Side-chain replacements in a minibinder against an L,D-TPase catalytic domain-containing protein

The starting design is a three-helix minibinder of 69 residues that lays its second helix across strands and loops of its target, an L,D-TPase catalytic domain-containing protein. However reasonable they look, the structures and binding effects described here are computed, not measured.

Target sequence: MQNRALLAAFAAVVLTTLSSPAYSLAGGAAREISFAAEHDSGTIIVKTGERKLYLVTGGGRALVYDIAVGKPSEQWFGKSWVSKKREHPTWTPTPSMRQRNPRLPQSIGPGPKNPLGERAINLGWGAYRIHGTNSPNSIGSAASAGCFRMRNADVKDLFERVHVGAQVLVLR

Starting design: DDDDDDDRIFRRMMRAAREFIRDMDDDEERRGFLRFVRQFYRETLREGGNGREAYRELMRMFRRYRDDD

In silico complex, binder last:
């Protein structure tokens, strides 16, 4: 009796876990890798030259995502943190963007025209973010003004895993 | 007694951090920032730095952010 109940419970748990972790095992947009990091689980590491974002998951492992980074003149490096998380964000052009194109609107609400896509993760108290995109073909390029773009599916996955206060390291 | 200096500097750093966010009205953002400051301090020491270095770097970060605002 007890062995059959345990086997049924194990079988149900195994089937559930095997069917659930598609983004961990199936090699979707977020894949798990071996990653030697001395940072707490939940730390975000951007490797700018690789155009990759790593989320430390503990146990010498990380999730890896493809990103767009800043164009060379706009790249920045150092430590920051997740200061806010926003679902379906409103986009407001930076002063520098508005200077280059004075016809930009004051803001763009949520929707397919929004350059932030479906999620934004604010970094520190400046203008830098990890965010989705309305231009998924730009992923893997060094074309932004300093923010990190992700495909909407990827940033939604990351959004569910990171907490406010998480450390962010932006490396070359 | 470098450990005693580091403890004193840690407390000073945390007071400065709490003062910097005093007027923030989002509790999650405030608690998240303080969590980051503690982690920043721990990692600076783990990387071979000291409390004075952590304090200086954090204050440099505050000044840059305030000047941009």
């Amino acid at each position: 009796m007890q062995n059959r109940a345990l086997l049924a419970a194990f079988a149900a748990v195994v089937l559930t876990t095997l069917s659930s972790p598609a983004y961990s095992l199936a090699g979707g947009a977020a894949r798990e890798i071996s990653f030697a990091a001395e940072h707490d689980s939940g730390t975000i590491i951007v490797k700018t030259g690789e155009r990759k974002l790593y989320l430390v998951t503990g146990g010498g492992r990380a999730l890896v995502y493809d990103i767009a980074v800043g164009k060379p003149s706009e790249q920045w490096f150092g430590k920051s943190w997740v200061s806010k998380k926003r679902e379906h964000p409103t986009w407001t052009p930076t002063p520098s963007m508005r200077q280059r194109n004075p016809r930009l609107p004051q803001s763009i609400g949520p929707g397919p025209k929004n350059p932030l896509g479906e999620r934004a993760i604010n970094l520190g108290w400046g203008a830098y973010r990890i965010h989705g995109t309305n231009s998924p073909n730009s992923i893997g390029s060094a074309a932004s003004a300093g923010c990190f773009r992700m495909r909407n599916a990827d940033v939604k996955d990351l959004f569910e895993r990171v907490h406010v206060g998480a450390q962010v390291l932006v490396l070359r | 007694d470098d450990d005693d200096d580091d403890d004193r500097i840690f407390r000073r750093m945390m007071r400065a951090a709490r003062e910097f966010i005093r007027d923030m009205d989002d509790d999650e953002e405030r608690r998240g920032f303080l969590r980051f400051v503690r982690q920043f301090y721990r990692e600076t020491l783990r990387e071979g730095g000291n409390g004075r270095e952590a304090y200086r770097e954090l204050m440099r970060m505050f000044r840059r952010y305030r000047d941009d605002d």

The binder's Phe33, Phe36 and Met61 gather around target Trp81, and its Phe40 rests on target Lys79. Several binder side chains, including Phe20, Ile21 and Met24, cover target Trp125. Farther along helix 2, the binder's Arg42, Glu43 and Arg46 meet the target's polar loop of Glu38, His39 and Asp40. Each step makes replacements in the best binder so far, called the parent.

Step 1. Q: What happens with aspartate in place of Glu43, arginine in place of Glu47 and histidine in place of Asp68? A: Predicted affinity increases greatly, and this design becomes the parent. On helix 2, Asp43 keeps a hydrogen bond to target His39 and trades one to target Gln167 for a salt bridge with target Lys79. Arg47 pairs with target Glu38 and hydrogen-bonds to target His39, which Glu47 only grazes. In the tail, where Asp68 has no lasting partner, His68 lies against target Asn122, Ala127 and Arg129 and adds hydrogen bonds involving backbone atoms. Better charge pairing and an anchored tail may outweigh the departure of binder Phe20, Ile21 and Met24 from target Trp125.

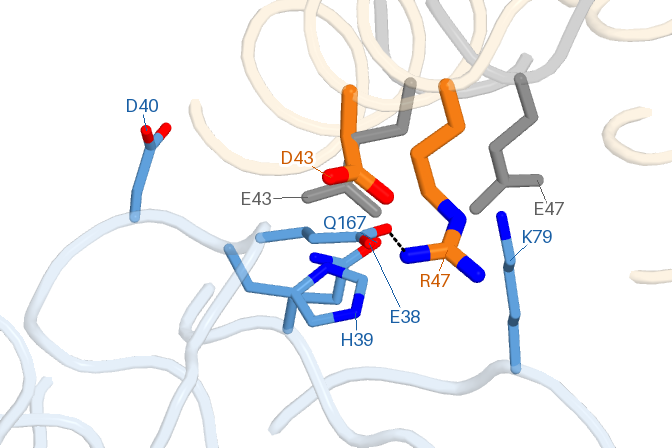
Aspartate in place of Glu43 and arginine in place of Glu47, with old side chains gray, new ones orange, and target Glu38, His39, Asp40, Lys79 and Gln167 blue. Each close-up shows one of several predicted models, with close polar atoms joined by dashes; a bond that most other predictions lack is treated as absent in the text.

Step 2. Q: What about tryptophan in place of Phe33, glutamate in place of Arg46 and methionine in place of Arg66? A: The variant scores far below the parent. It cannot be placed reliably, so only the old contacts offer clues: Phe33 touches target Trp81, Arg46 pairs with target Asp40, and Arg66 rests on target Gly126. A larger ring may crowd the interface, and glutamate may repel the acidic loop.

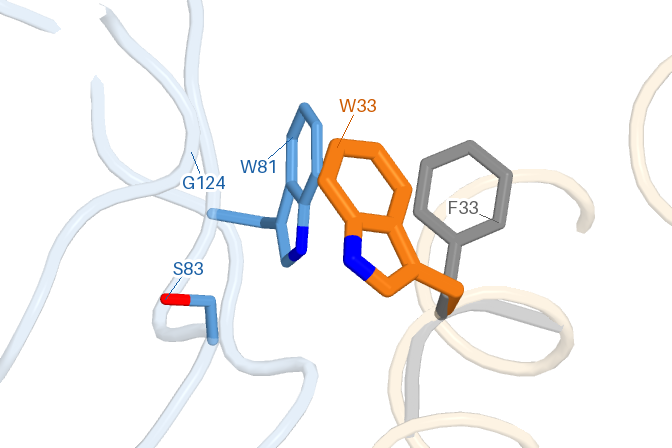
Tryptophan in place of Phe33, overlaid on the parent's pose near target Trp81, Ser83 and Gly124.

Step 3. Q: How does the binder fare with leucine in place of Phe10 and valine in place of Gln39? A: The predicted effect is negative. Position 10, in helix 1, has no stable target contact either way, while Val39 settles against target Asp40, which glutamine only brushes. Binder Arg64 and His68 lose hydrogen bonds to the target, perhaps an indirect effect of altered packing within the binder.

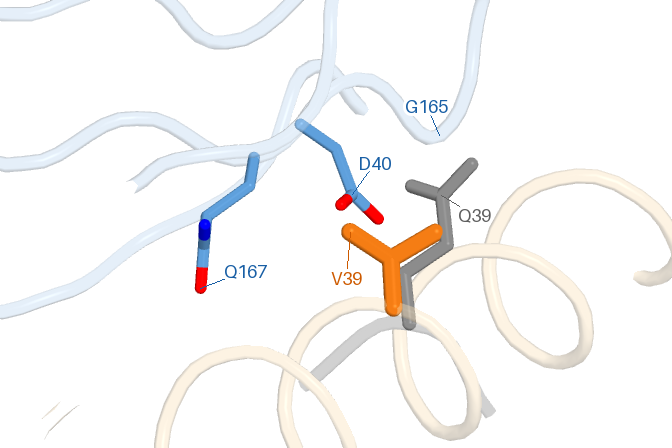
Valine in place of Gln39, beside target Asp40, Gly165 and Gln167.

Step 4. Q: What follows from phenylalanine in place of Gly32 and isoleucine in place of both Phe33 and Arg35? A: The modelled interface deteriorates sharply, and no trustworthy pose emerges. In the parent, Gly32 skims target Val164 and Gly165, so a ring may not fit there. Isoleucine also lacks the aromatic face that Phe33 offers target Trp81, and its side chain cannot supply Arg35's hydrogen bond to the backbone of target Val164.

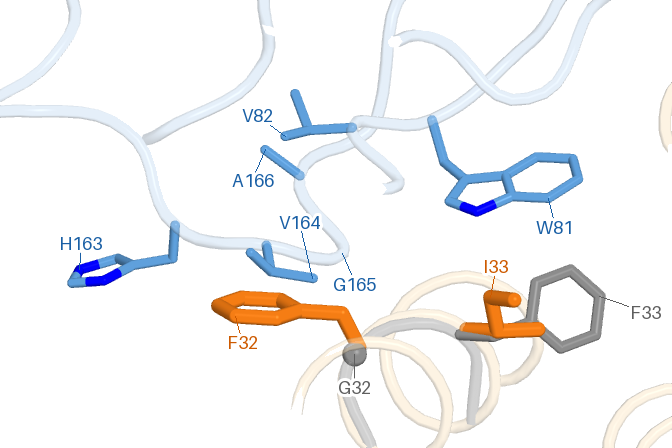
Phenylalanine in place of Gly32 and isoleucine in place of Phe33, overlaid on the parent's pose near target Trp81, Val164 and Gly165.

Step 5. Q: What do asparagine in place of Arg46 and methionine in place of Arg64 do? A: Predicted affinity decreases greatly. Asn46 hydrogen-bonds to target Asp40 but cannot keep the salt bridge. Arg64, in helix 3, lies against target Trp125 and hydrogen-bonds to the backbones of target Lys79 and Gly126, whereas Met64 holds none of these. The binder shifts, plausibly because two separate anchors loosen together.

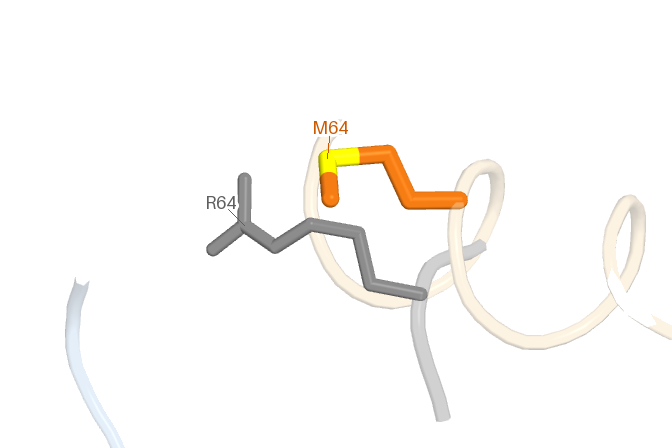
Methionine in place of Arg64, with the parent overlaid on the new pose.

Step 6. Q: And glutamate in place of Arg47, with phenylalanine in place of Arg64? A: This design is far inferior by the score. Glu47 pairs with target Lys79, giving up arginine's links to target Glu38 and His39. Phe64 finds no lasting partner, and the binder moves. An aromatic ring seems no substitute for arginine here, even near a tryptophan.

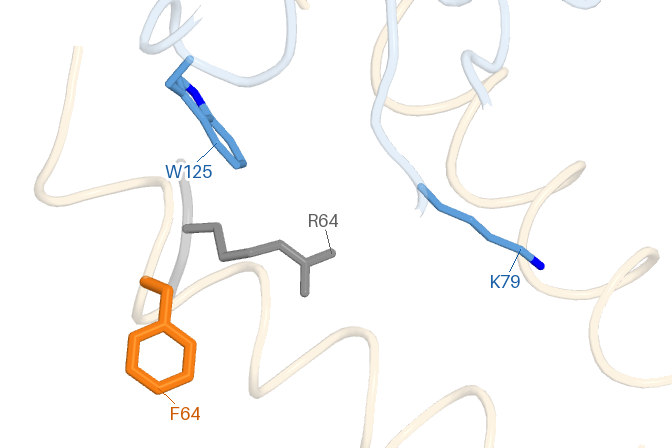
Phenylalanine in place of Arg64, with target Lys79 and Trp125.

Step 7. Q: What comes of isoleucine in place of Glu28 and serine in place of Arg64? A: The predicted effect is strongly negative. Ile28 touches target Val164 as glutamate does, but the short Ser64 loses arginine's hold on target Lys79, Trp125 and Gly126. That loss is the likelier cause, although binder Arg35 also lets go of target Val164.

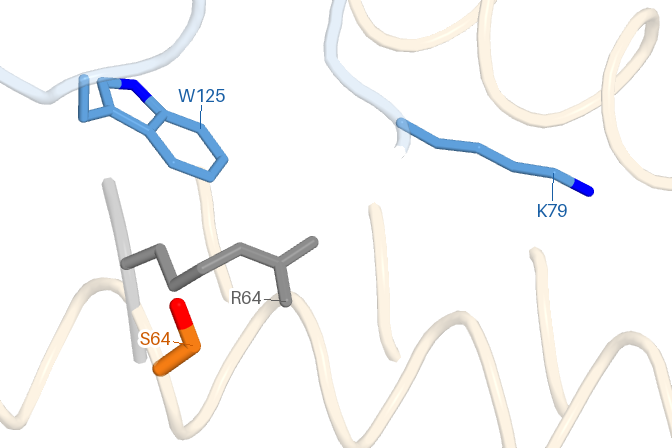
Serine in place of Arg64, with target Lys79 and Trp125.

Step 8. Q: What happens with valine in place of Gln39 and aspartate in place of Glu57? A: The modelled interface improves, and this design becomes the parent. Val39 again rests on target Asp40. In helix 3, Asp57 forms a salt bridge with target Lys79, which the longer glutamate hardly engages. Since Val39 also appears in the lower-scoring step 3, the salt bridge is an attractive explanation, but neither replacement is tested alone.

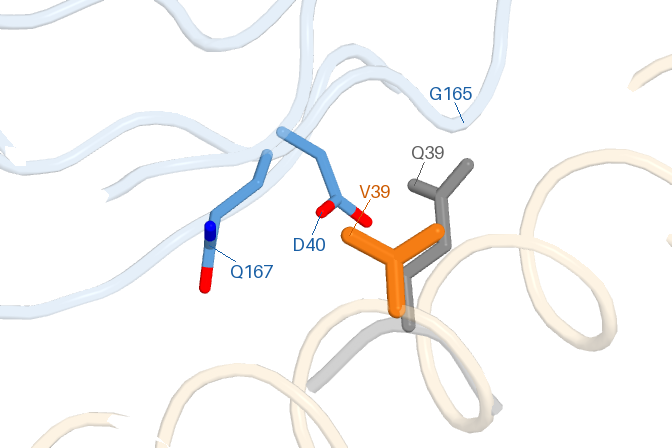
Valine in place of Gln39, near target Asp40, Gly165 and Gln167.

Step 9. Q: What about valine in place of Phe20, alanine in place of Asp23 and serine in place of Asn50? A: The result scores far below the new parent. Phe20 reaches from helix 1 to target Trp81, a contact the smaller valine loses. Loop positions 23 and 50 have no regular target partner before or after. The missing ring probably matters, though the loop replacements could affect the binder's fold.

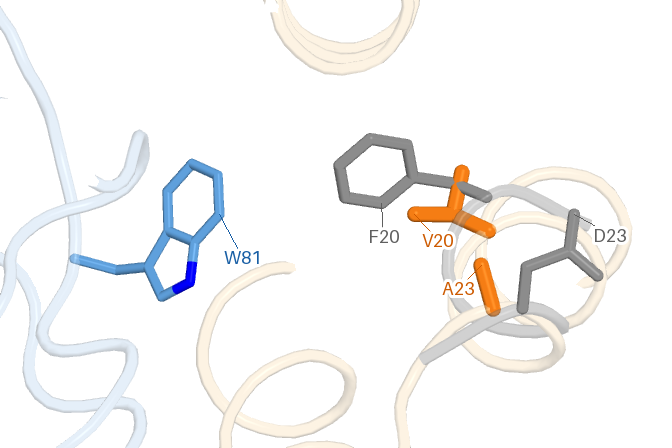
Valine in place of Phe20 and alanine in place of Asp23, with target Trp81.

Step 10. Q: How does leucine in place of both Phe40 and Arg66 fare? A: There is a large decrease in predicted affinity. Leu40 still meets target Lys79, but Leu66 loses arginine's contact with target Gly126. The binder repositions, with its Phe20 moving from target Trp81 to Trp125 and its Phe36 leaving target Ser80. Keeping a local contact does not ensure the same overall fit.

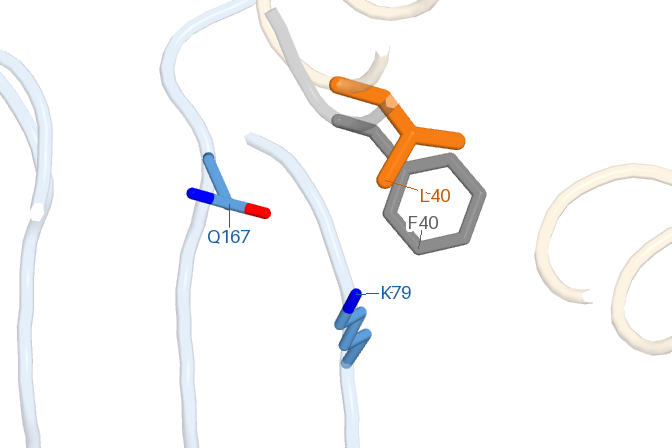
Leucine in place of Phe40, beside target Lys79 and Gln167.

Step 11. Q: What follows from lysine in place of Glu28, tryptophan in place of Phe33 and histidine in place of Arg64? A: By the score, the variant is much inferior, and its placement is uncertain. The parent's residues touch target Val164, Trp81 and Trp125, respectively. Tryptophan at 33 and the removal of Arg64 both recur from earlier setbacks, so either may contribute, as may the charge reversal at 28.

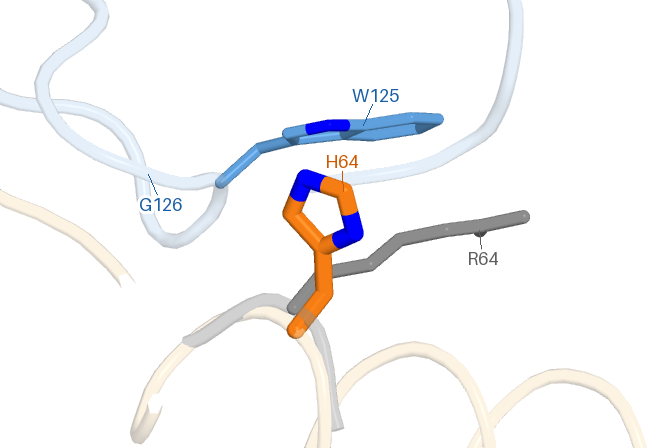
Histidine in place of Arg64, overlaid on the parent's pose near target Trp125 and Gly126.

Step 12. Q: What do isoleucine in place of Glu28 and tyrosine in place of Phe33 do? A: Their predicted effect is severely negative, leaving no dependable pose. Ile28 still reaches target Val164 in step 7, so suspicion falls on tyrosine, whose added hydroxyl may be hard to bury beside target Trp81.

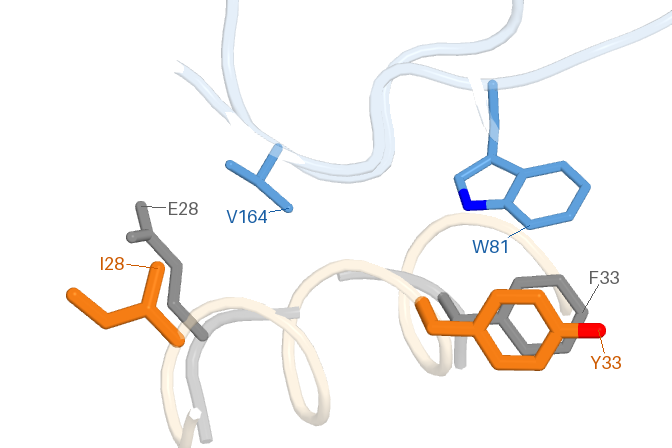
Tyrosine in place of Phe33 and isoleucine in place of Glu28, with target Trp81 and Val164.

Step 13. Q: And arginine in place of Glu29, with methionine in place of Arg66? A: The modelled interface deteriorates greatly. Glu29 lies against target Ser83 and Lys84, while Arg29 merely brushes target Ser83 and Trp125, perhaps repelled by the lysine. Met66 loses contact with target Gly126, and binder Arg64's backbone hydrogen bond to that glycine disappears too.

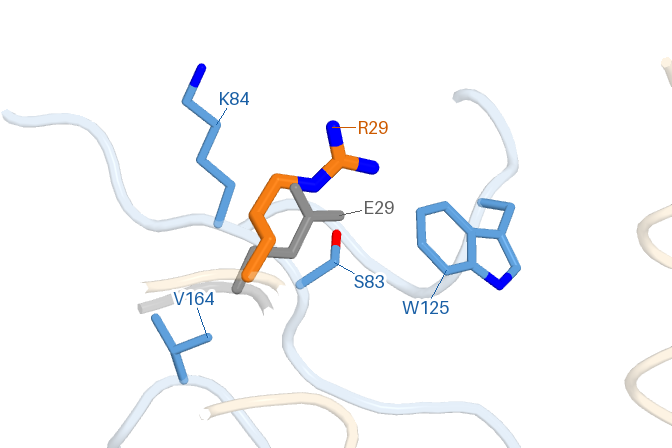
Arginine in place of Glu29, with target Ser83, Lys84, Trp125 and Val164.

Step 14. Q: What comes of tyrosine in place of Arg64 and leucine in place of Arg66? A: The design scores far below the parent. Neither new residue keeps the arginines' grip on the target loop at Trp125 and Gly126. The binder sits differently and its Asp57 parts from target Lys79, suggesting that this grip helps position helix 3.

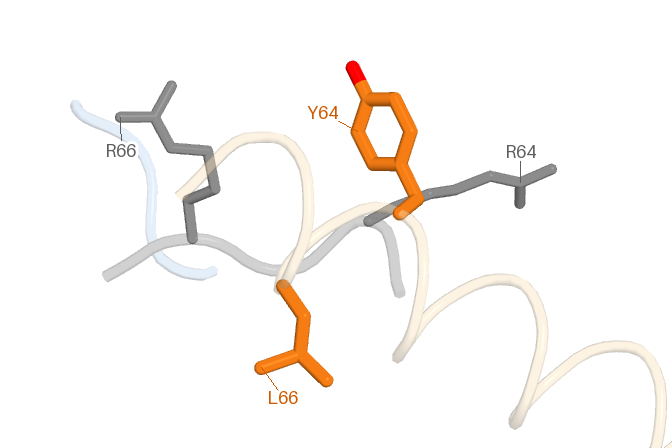
Tyrosine in place of Arg64 and leucine in place of Arg66, with the parent overlaid on the new pose.

Step 15. Q: What happens with tryptophan in place of Thr44 and glutamine in place of Asp57? A: Predicted affinity decreases steeply. Despite its bulk, Trp44 only grazes target Lys79, as threonine does, and neutral Gln57 loses the salt bridge to that lysine. Binder Asp43 pairs with the lysine instead, apparently without compensating, while binder Phe20 leaves target Trp81.

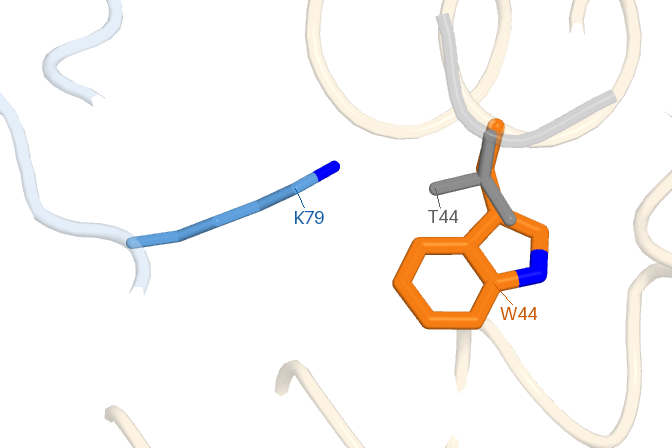
Tryptophan in place of Thr44, near target Lys79.

Step 16. Q: What about valine in place of Ile21 and leucine in place of Phe40? A: The pair is far inferior to the parent by the score. Position 21 has no persistent target contact either way, and Leu40 stays on target Lys79, so the local contacts explain little. As in step 10, binder Phe20, Glu29 and Phe36 lose contacts, hinting that Phe40's ring helps seat the binder.

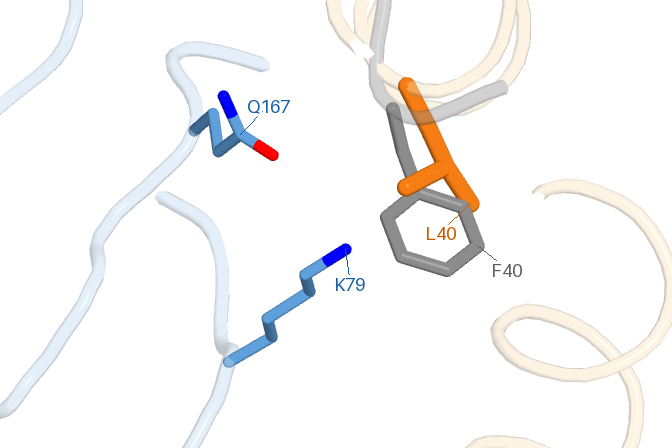
Leucine in place of Phe40, with target Lys79 and Gln167.

Step 17. Q: How does the binder fare with glutamine in place of Asp43 and leucine in place of Tyr65? A: The predicted effect is large and negative, with no credible pose to inspect. In the parent, Asp43 hydrogen-bonds to target His39 and touches target Gln167, while Tyr65 lies against target Trp81 and Gly124. A longer, neutral side chain may upset the polar patch, and leucine may cover the tryptophan less well.

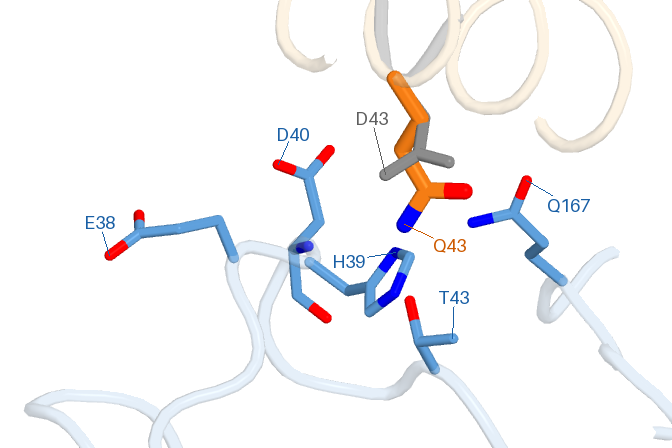
Glutamine in place of Asp43, overlaid on the parent's pose near target Glu38, His39, Asp40, Thr43 and Gln167.

The best design overall comes from step 8 and scores far above the start, with a confidently modelled interface. It carries Asp43, Arg47 and His68 from step 1, plus Val39 and Asp57.

Final design: DDDDDDDRIFRRMMRAAREFIRDMDDDEERRGFLRFVRVFYRDTLRRGGNGREAYRDLMRMFRRYRDHD

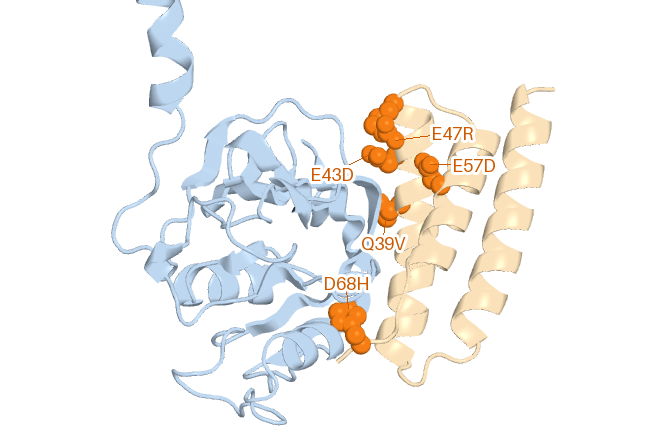
The whole final complex, with the target pale blue, the binder pale orange and side chains that differ from the start as orange spheres.

What this target wants must be inferred, because the replacements always come in groups. The predictions favor a mostly aromatic cluster around target Trp81, built from binder Phe20, Phe33, Phe36, Met61 and Tyr65, with Phe40 on target Lys79. They also favor Arg64 and Arg66 against the target's Trp125–Gly126 loop, and a tail whose His68 reaches target Asn122 and Arg129.

Around that core, the predictions favor complementary polar groups: binder Asp57 at target Lys79; binder Glu29, Asp67 and Asp69 near target Lys84; binder Arg42 and Arg46 at target Asp40; and hydrogen bonds from binder Asp43 to target His39 and from binder Arg35 to the backbone of target Val164. Binder Arg47 is less clear, since it ends up near the like charge of target Lys79.

The predictions argue against designs that swap the binder's Phe33 for tryptophan, tyrosine or isoleucine, shrink Phe20 or Phe40, replace Arg64 or Arg66, neutralize Asp57, or reverse the charge at 29 or 46.